# Side-chain substitutions in a minibinder against a Peribacillus DUF3870 domain-containing protein

Target sequence: MDDAKTILVTGYAKVPKALPMLDIHKRVGIVLEINEVTHIIENADVTFIAKLPWDFFKKLMIGYDLSQGVNPLIKTIRQYHESPSRQVIIMALQAVEQRYGDFLKQ

Starting minibinder sequence: NSNEGFDKEKYLNYAEDKFRRVGLSERQIKYLRKEVEEIADDVEKGEIEDYERFLKKFIAIIEAIHKARQ

A model of the two together, with the target as the first chain:
């Protein structure tokens, strides 16, 4: 059974004005469950993003080692075709990196 | 912007109460309150319009992830 030392870390981002469907919510937030010992993302979910694009990005996140920072994950995400959701998820991940780093300093 | 009646402390206390009822540890709640404070600051700036619905969705997701681990 896994070590029970996970923490929920969040990030949210302003929806770029070029994404009118998402503009009605103004912000999209992600929640990651991270093992604070291994730094592995064990679960992830998001506000207000359609299931199909989210399921795709979730597969890239689960199992990622955040001790490397978010840039390698972002690079992988950017290699795929542009979608309205891609940019907001990238921005939210940058916020997660800051907040997880702050958590580890406590 | 239409957020002139926004009560930041009430918003934070509502979130904290919900996180505690979900069963999160005080350590986790302390951290999440800082996150909600950033959201609340954006609400005060008029950058988030449907801030009650956003927070309720945020709490629901946190609850779902936490309960899945138990």
């Amino acid at each position: 059974m896994d070590d029970a030392k996970t923490i929920l870390v969040t990030g949210y981002a302003k929806v770029p004005k070029a994404l009118p469907m998402l503009d009605i919510h103004k912000r999209v937030g992600i929640v990651l469950e991270i093992n604070e010992v291994t730094h592995i993302i064990e679960n992830a979910d998001v506000t207000f993003i359609a299931k199909l694009p989210w399921d795709f990005f979730k597969k890239l996140m689960i199992g990622y080692d955040l001790s490397q920072g978010v840039n390698p994950l972002i690079k992988t995400i950017r290699q795929y075709h542009e979608s309205p959701s891609r940019q907001v998820i990238i921005m939210a991940l940058q916020a997660v990196e800051q907040r997880y780093g702050d958590f580890l300093k406590q | 912007n239409s957020n002139e009646g926004f009560d930041k402390e009430k918003y934070l206390n509502y979130a904290e109460d919900k996180f505690r009822r979900v069963g999160l540890s005080e350590r986790q709640i302390k951290y999440l309150r800082k996150e909600v404070e950033e959201i609340a600051d954006d609400v005060e700036k008029g950058e988030i319009e449907d801030y009650e619905r956003f927070l309720k969705k945020f709490i629901a997701i946190i609850e779902a992830i936490h309960k899945a681990r138990q």

The site on the target, a DUF3870 domain-containing protein from Peribacillus, consisted mainly of β-strands, with contributions from adjoining helices and loops. It offered nonpolar surface at Ile7, Leu8, Val9, Tyr12, Val31, Phe48 and Phe103, interspersed with Thr10 and Thr47 and with charged residues such as Arg27, Glu33, Glu42 and Arg99. The 70-residue binder met this surface with helix 2, helix 3 and the loop between them.

All structures and binding outcomes were computational predictions, and none was measured. Each trial was built on and compared with the template, meaning the best design up to that point.

## Helix 3 and neighboring contacts

In trial 1, I39L+I61L was computed to be unfavorable. Binder Ile39 had rested against target Tyr12, whereas Leu39 found no lasting partner. Leu61 kept the contacts of Ile61 with target Val31, Asp45 and Thr47 but lost Val46. Leucine and isoleucine are similarly hydrophobic, so shape probably mattered, although neither substitution was tested alone.

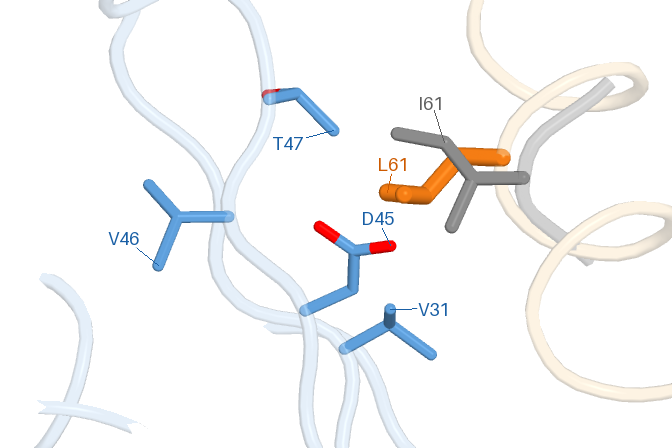
I61L beside target Val31, Asp45, Val46 and Thr47, with the old side chain in gray, the new one in orange and target residues in blue. In every panel, a dashed line is a polar contact in that particular model; the text follows the consensus of the predictions, so the two can differ.

With E47H+R69M in trial 2, predicted affinity was much lower. In the template, binder Glu47 formed a salt bridge with target Arg27, and binder Arg69 paired with target Glu33 and Glu42. The variant could not be placed reliably on the target, so its contacts were unknown, but lost charge complementarity was a plausible cause.

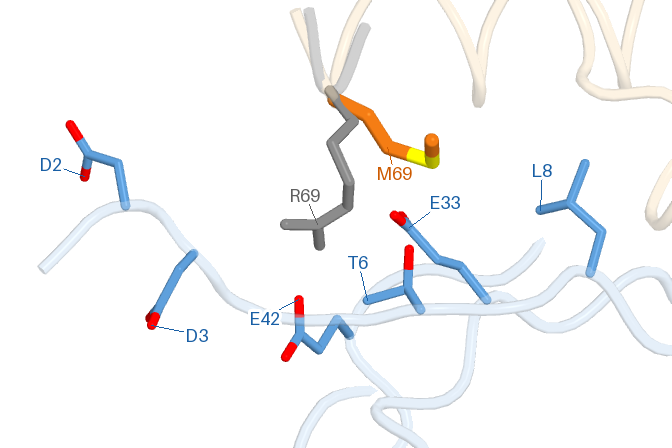
R69M with target residues including Thr6, Leu8, Glu33 and Glu42.

Trial 3 made R69N alone, and the modelled interface deteriorated sharply, again leaving no dependable binding geometry. Asparagine is polar but short and neutral. The result suggested that the reach and positive charge of arginine mattered opposite target Glu33 and Glu42.

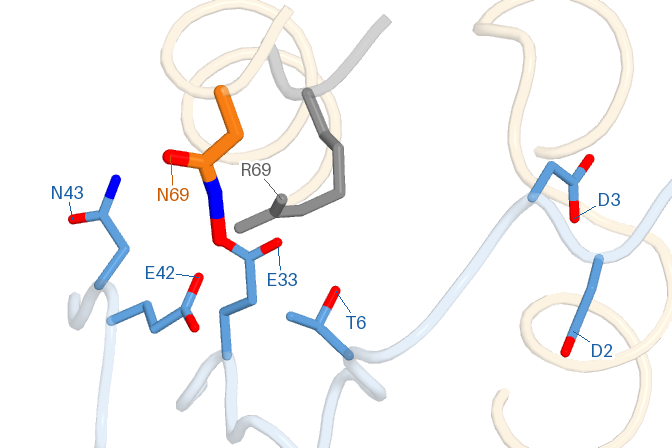
R69N with target residues including Glu33, Glu42 and Asn43.

I62K, in trial 4, was computed to be strongly unfavorable. Binder Ile62 had lain against target Leu8 and Val31, which offer nothing to compensate a buried charge. That mismatch was the likely explanation, although the complex was too uncertain to locate the lysine. The starting design remained the template.

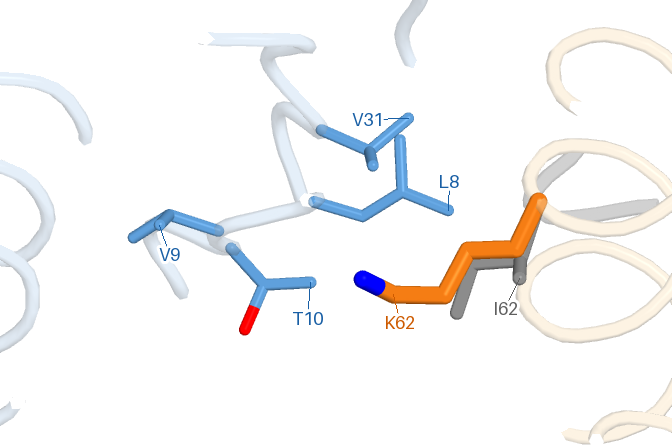
I62K with target Leu8, Val9, Thr10 and Val31.

## Both helices over the target strands

In trial 5, E35M improved the modelled interface. Binder Glu35 had made a hydrogen bond to target Thr10 and a salt bridge with Arg99, whereas Met35 simply lay against Thr10. Nearby, binder Phe54 gained contact with target Tyr12. A flexible nonpolar side chain may have suited this position because the polar interactions of glutamate did not repay the cost of shedding water. E35M was carried forward.

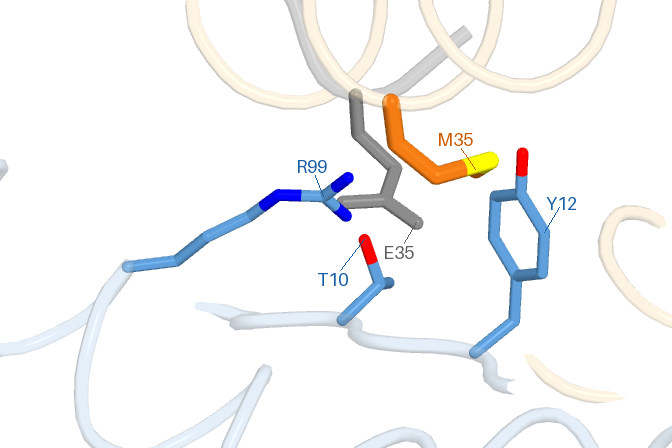
E35M near target Thr10, Tyr12 and Arg99.

Predicted affinity was much lower after F54Y in trial 6. Binder Phe54 had contacted target Tyr12 and Thr47. Tyr54 met Tyr12 and Phe48 and formed hydrogen bonds with Thr47 and the backbone of target Val28 and Gly29, but binder Gln28 lost its hold on target Ile7 and Leu8. Accommodating the hydroxyl may have shifted this template at the expense of helix 2.

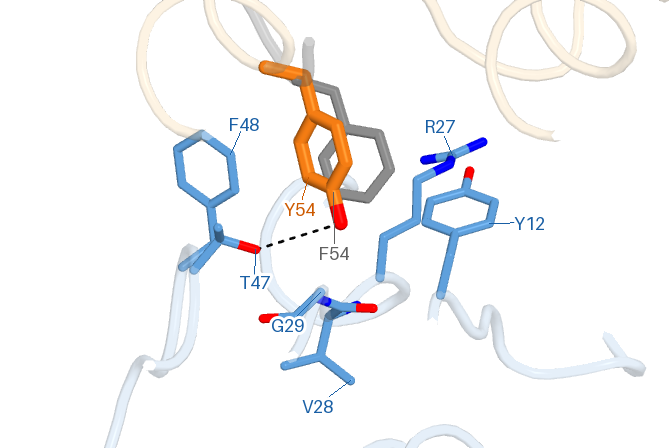
F54Y among target Tyr12, Arg27, Val28, Gly29, Thr47 and Phe48.

Trial 7 combined Q28A+M35F and was computed to be highly unfavorable. Binder Ala28 gave up the contacts of glutamine with target Ile7 and Leu8, including the hydrogen bond to the Leu8 backbone. Phe35 spread beyond target Thr10 to Gly11, Tyr12 and Arg99. Either the missing bond or the bulk of the ring could have been responsible.

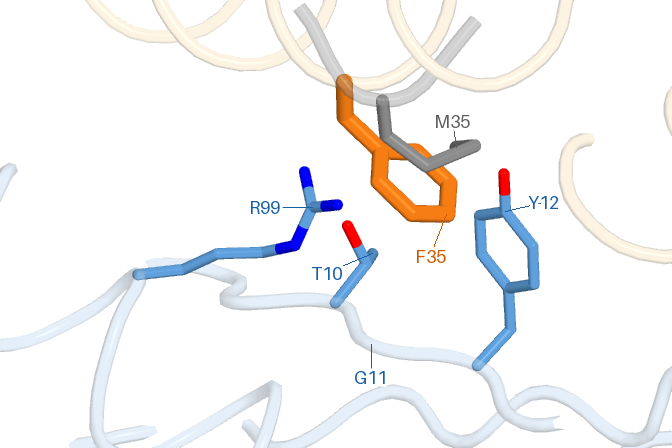
M35F beside target Thr10, Gly11, Tyr12 and Arg99.

The modelled interface deteriorated markedly with L24A+I62M in trial 8. Binder Leu24 had only grazed target Leu8, and Ala24 made no persistent contact. Met62 retained target Val31 but exchanged Leu8 for Thr10. Both substitutions thus withdrew nonpolar cover from Leu8, a possible common cause.

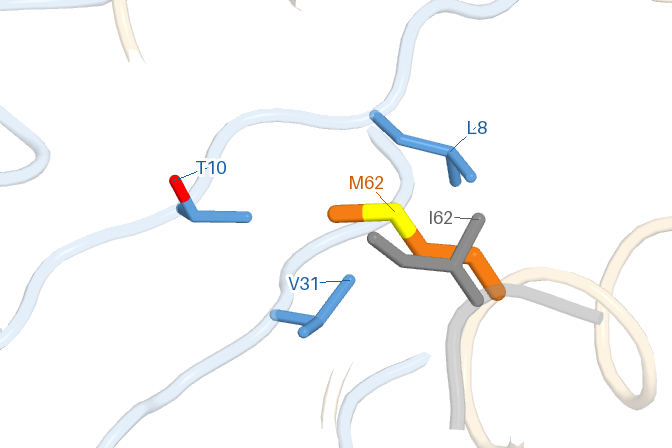
I62M near target Leu8, Thr10 and Val31.

For F54H+K57P in trial 9, predicted affinity was far lower. Binder residue 54 left target Tyr12 and Thr47 for Asp23 and Ile24, hydrogen bonding to Asp23. Pro57 kept the contact of lysine with target Thr47 and added Phe48. Proline lacks the amide hydrogen needed within a helix and may have distorted helix 3, but its effect could not be separated from that of histidine.

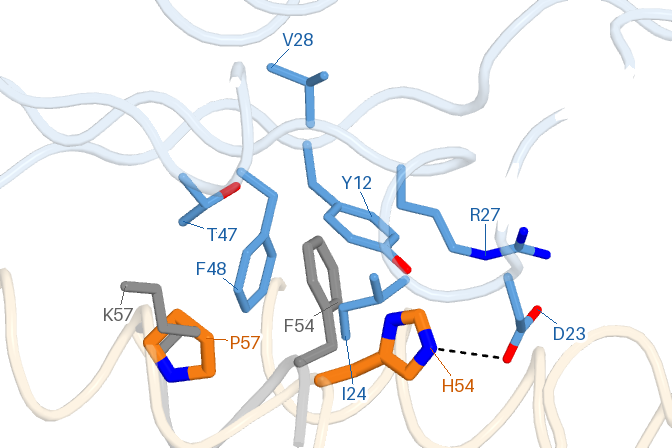
F54H+K57P with target residues including Tyr12, Asp23, Ile24, Thr47 and Phe48.

M35N+I65Y was computed to be very unfavorable in trial 10. Binder Met35 had covered target Thr10, and Ile65 had met target Val31, Glu33 and Asn43. The variant had no trustworthy docked arrangement, so contacts could not show whether the polar residue at 35 or the larger one at 65 was the cause.

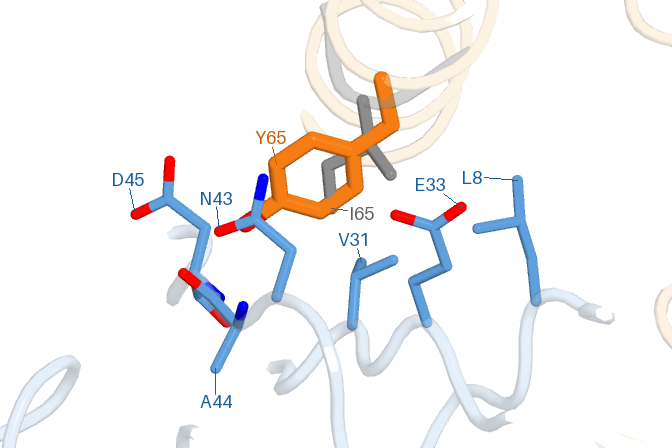
I65Y with target residues including Leu8, Val31, Glu33 and Asn43.

## Helix 2 near target Arg99 and helix 3 near target Thr47

Trial 11 introduced Q28N+Y31M, and predicted affinity was higher. The shorter amide of binder Asn28 preserved the hydrogen bond to the target Leu8 backbone. Where Tyr31 had touched only target Phe103, Met31 also reached Ile7, Val9 and Arg99, and binder Arg27 gained a hydrogen bond to the target Thr6 backbone. Together, the slimmer side chains may have let helix 2 settle more closely. Both entered the template.

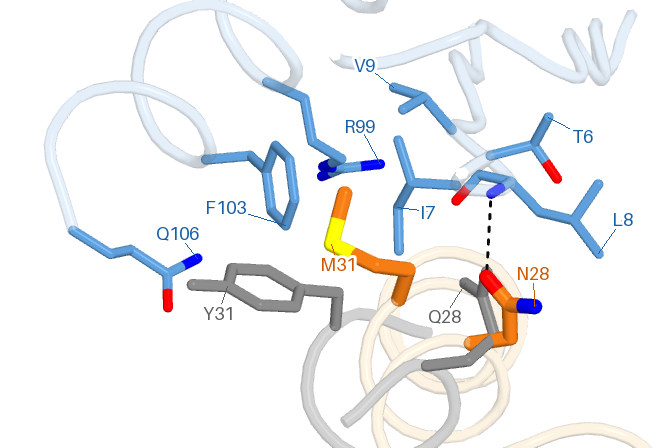
Q28N+Y31M with target residues including Ile7, Leu8, Val9, Arg99 and Phe103.

With E38S+K57V in trial 12, the modelled interface deteriorated substantially. Binder Glu38 had leaned on target Tyr12 and formed a salt bridge with Arg99, while Ser38 offered only a hydrogen bond to Arg99. Val57 kept target Thr47 but lost Phe48. Shorter reach and the lower helix propensity of both replacements could have contributed.

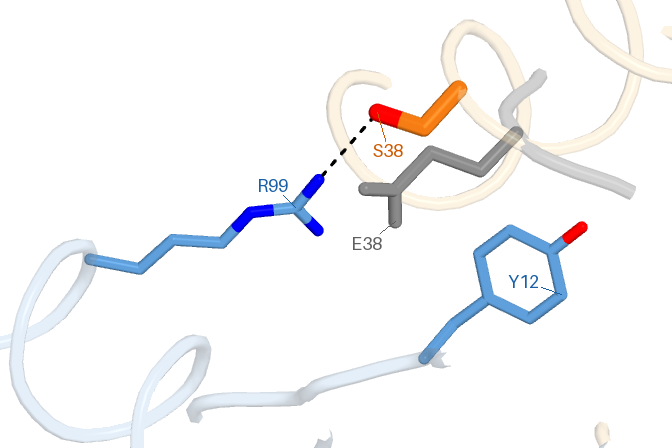
E38S beside target Tyr12 and Arg99.

E47S+I61V gave much lower predicted affinity in trial 13. Binder Glu47 had formed a salt bridge with target Lys14 and a backbone hydrogen bond to target Arg27, and Ser47 maintained neither. Val61 lost target Val46 while keeping Val31, Asp45 and Thr47. A loosened loop was a reasonable explanation, though the pair left this unresolved.

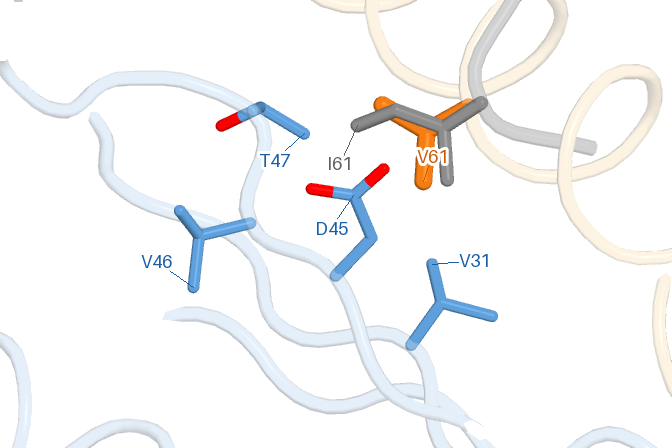
I61V near target Val31, Asp45, Val46 and Thr47.

In trial 14, E38P+F58L was computed to be unfavorable. Binder Pro38 lost the salt bridge with target Arg99 and only brushed that residue and Tyr12. Leu58 made marginal contact where Phe58 had lain against target Thr10 and Val31. Thinner packing and a proline within helix 2 were both plausible costs.

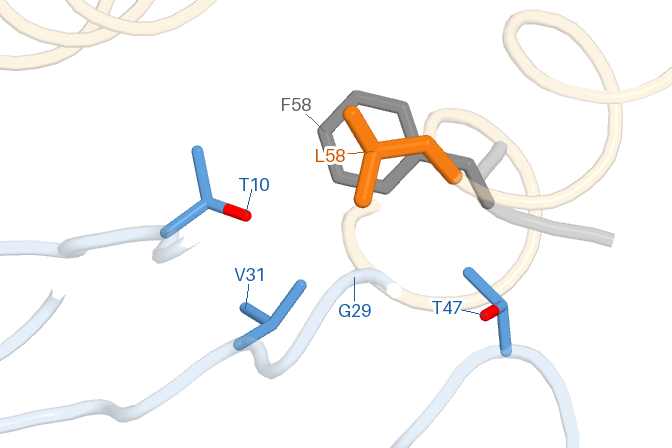
F58L with target Thr10, Gly29, Val31 and Thr47.

Predicted affinity was essentially unchanged by I61A+I65Y in trial 15, and the template was kept. Binder Ala61 lost target Val31 and Val46 and scarcely reached Asp45 and Thr47. Tyr65 exchanged target Val31 for Leu8 and added a hydrogen bond to Glu33. The effects may have offset each other, or both may have been small. In either case, Ile61 was dispensable here and Tyr65 could be accommodated.

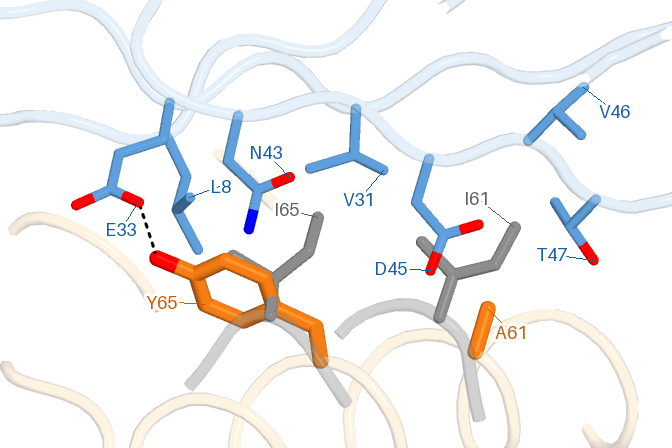
I61A+I65Y with target residues including Leu8, Val31, Glu33, Asp45 and Thr47.

Trial 16 made the reversion M35E, and the modelled interface deteriorated greatly. Binder Met35 had contacted target Thr10, Tyr12 and Gly29. Glu35 recovered its hydrogen bond to Thr10 and salt bridge with Arg99 but lost Gly29, and binder Met31 parted from target Val9 and Arg99. As in trial 5, nonpolar packing appeared to be worth more here than an ion pair.

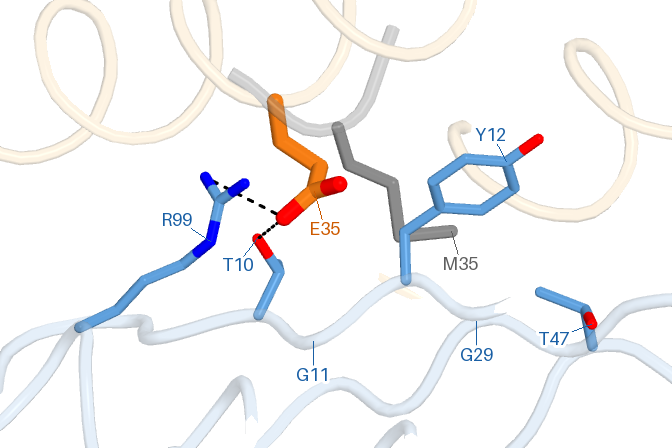
M35E with target residues including Thr10, Tyr12, Gly29 and Arg99.

K34L+I61T, in trial 17, was computed to be favorable. Binder Leu34 lay against target Arg99 as lysine had, but without a like charge. Thr61 gave up target Val31 and Val46, stayed against Asp45 and Thr47, and added a hydrogen bond to Thr47. Binder Met35 and Ile39 also reached target Phe48. Reduced repulsion, a better polar match or both may have helped, and the pair was carried forward.

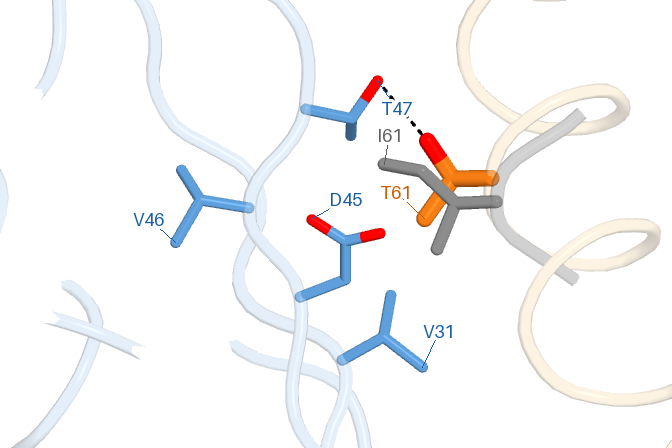
I61T beside target Val31, Asp45, Val46 and Thr47.

## The target Phe48 patch and the rim

In trial 18, M35L+F54Y left predicted affinity about the same and was not adopted. Binder Leu35 kept the contacts of methionine with target Thr10, Tyr12 and Phe48, though not Gly29. Tyr54 retained target Asp23, Ile24, Arg27 and Phe48 and added a hydrogen bond to the Asp23 backbone. The ring had different neighbors than in trial 6, which might explain why tyrosine was tolerated, although compensation by Leu35 was also possible.

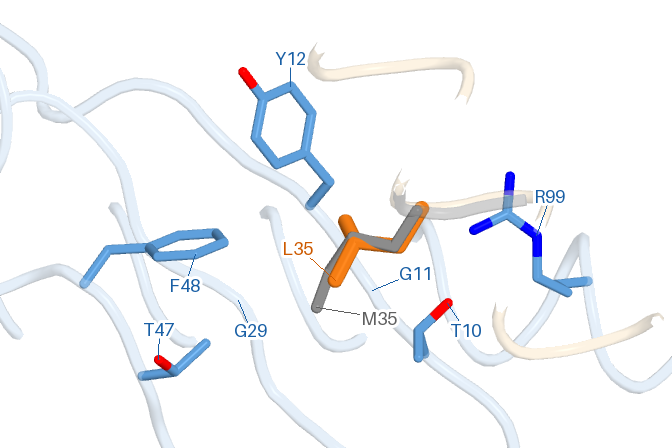
M35L with target residues including Thr10, Tyr12, Gly29 and Phe48.

A68H was computed to be roughly neutral in trial 19, so the template stood. Alanine and histidine alike only skimmed target Asn43, consistent with a peripheral position. Binder Arg69 lost its salt bridge with target Glu42, as it had in trial 18, without an evident penalty.

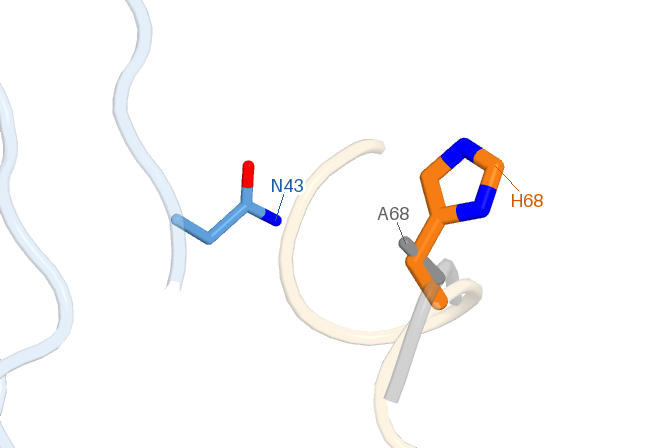
A68H near target Asn43.

## The whole interface

The best design was that of trial 17, carrying Q28N+Y31M+K34L+E35M+I61T. Its interface was modelled with confidence, and its predicted affinity was much higher than that of the starting design.

Final minibinder sequence: NSNEGFDKEKYLNYAEDKFRRVGLSERNIKMLRLMVEEIADDVEKGEIEDYERFLKKFIATIEAIHKARQ

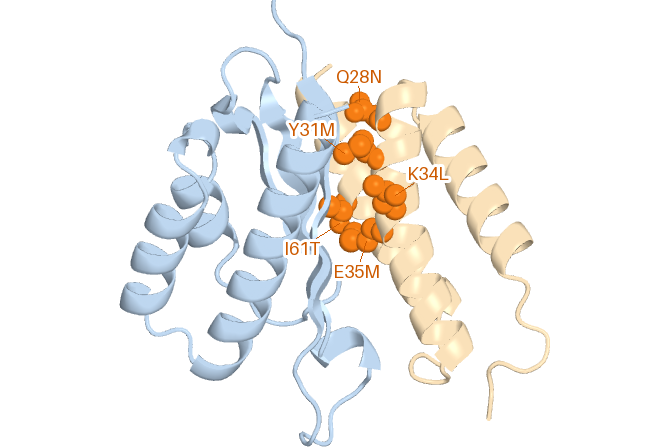
The final complex, with the target in pale blue, the binder in pale orange and side chains that differ from the start as orange spheres.

On binder helix 2, the predictions favored flexible nonpolar side chains over the target strands. The clearest case was Met35, against target Thr10, Tyr12 and Phe48. Paired substitutions supported Met31 near target Val9 and Phe103, Leu34 and Glu38 beside target Arg99, and an amide at position 28 bonded to the target Leu8 backbone.

On helix 3, they favored Ile62 against target Val31 and Arg69 opposite target Glu33, while phenylalanine was the safer ring at position 54. Less direct evidence supported Phe58 over target Thr10, a hydroxyl at position 61 beside target Thr47, and loop residue Glu47 facing target Lys14 and Arg27.

The predictions disfavored glutamate at binder position 35, lysine at 62 and loss of arginine at 69. Combinations that put proline in a helix or withdrew contact from target Leu8 also fared poorly. An added hydrogen bond or salt bridge did not guarantee higher predicted affinity, particularly when packing was lost elsewhere.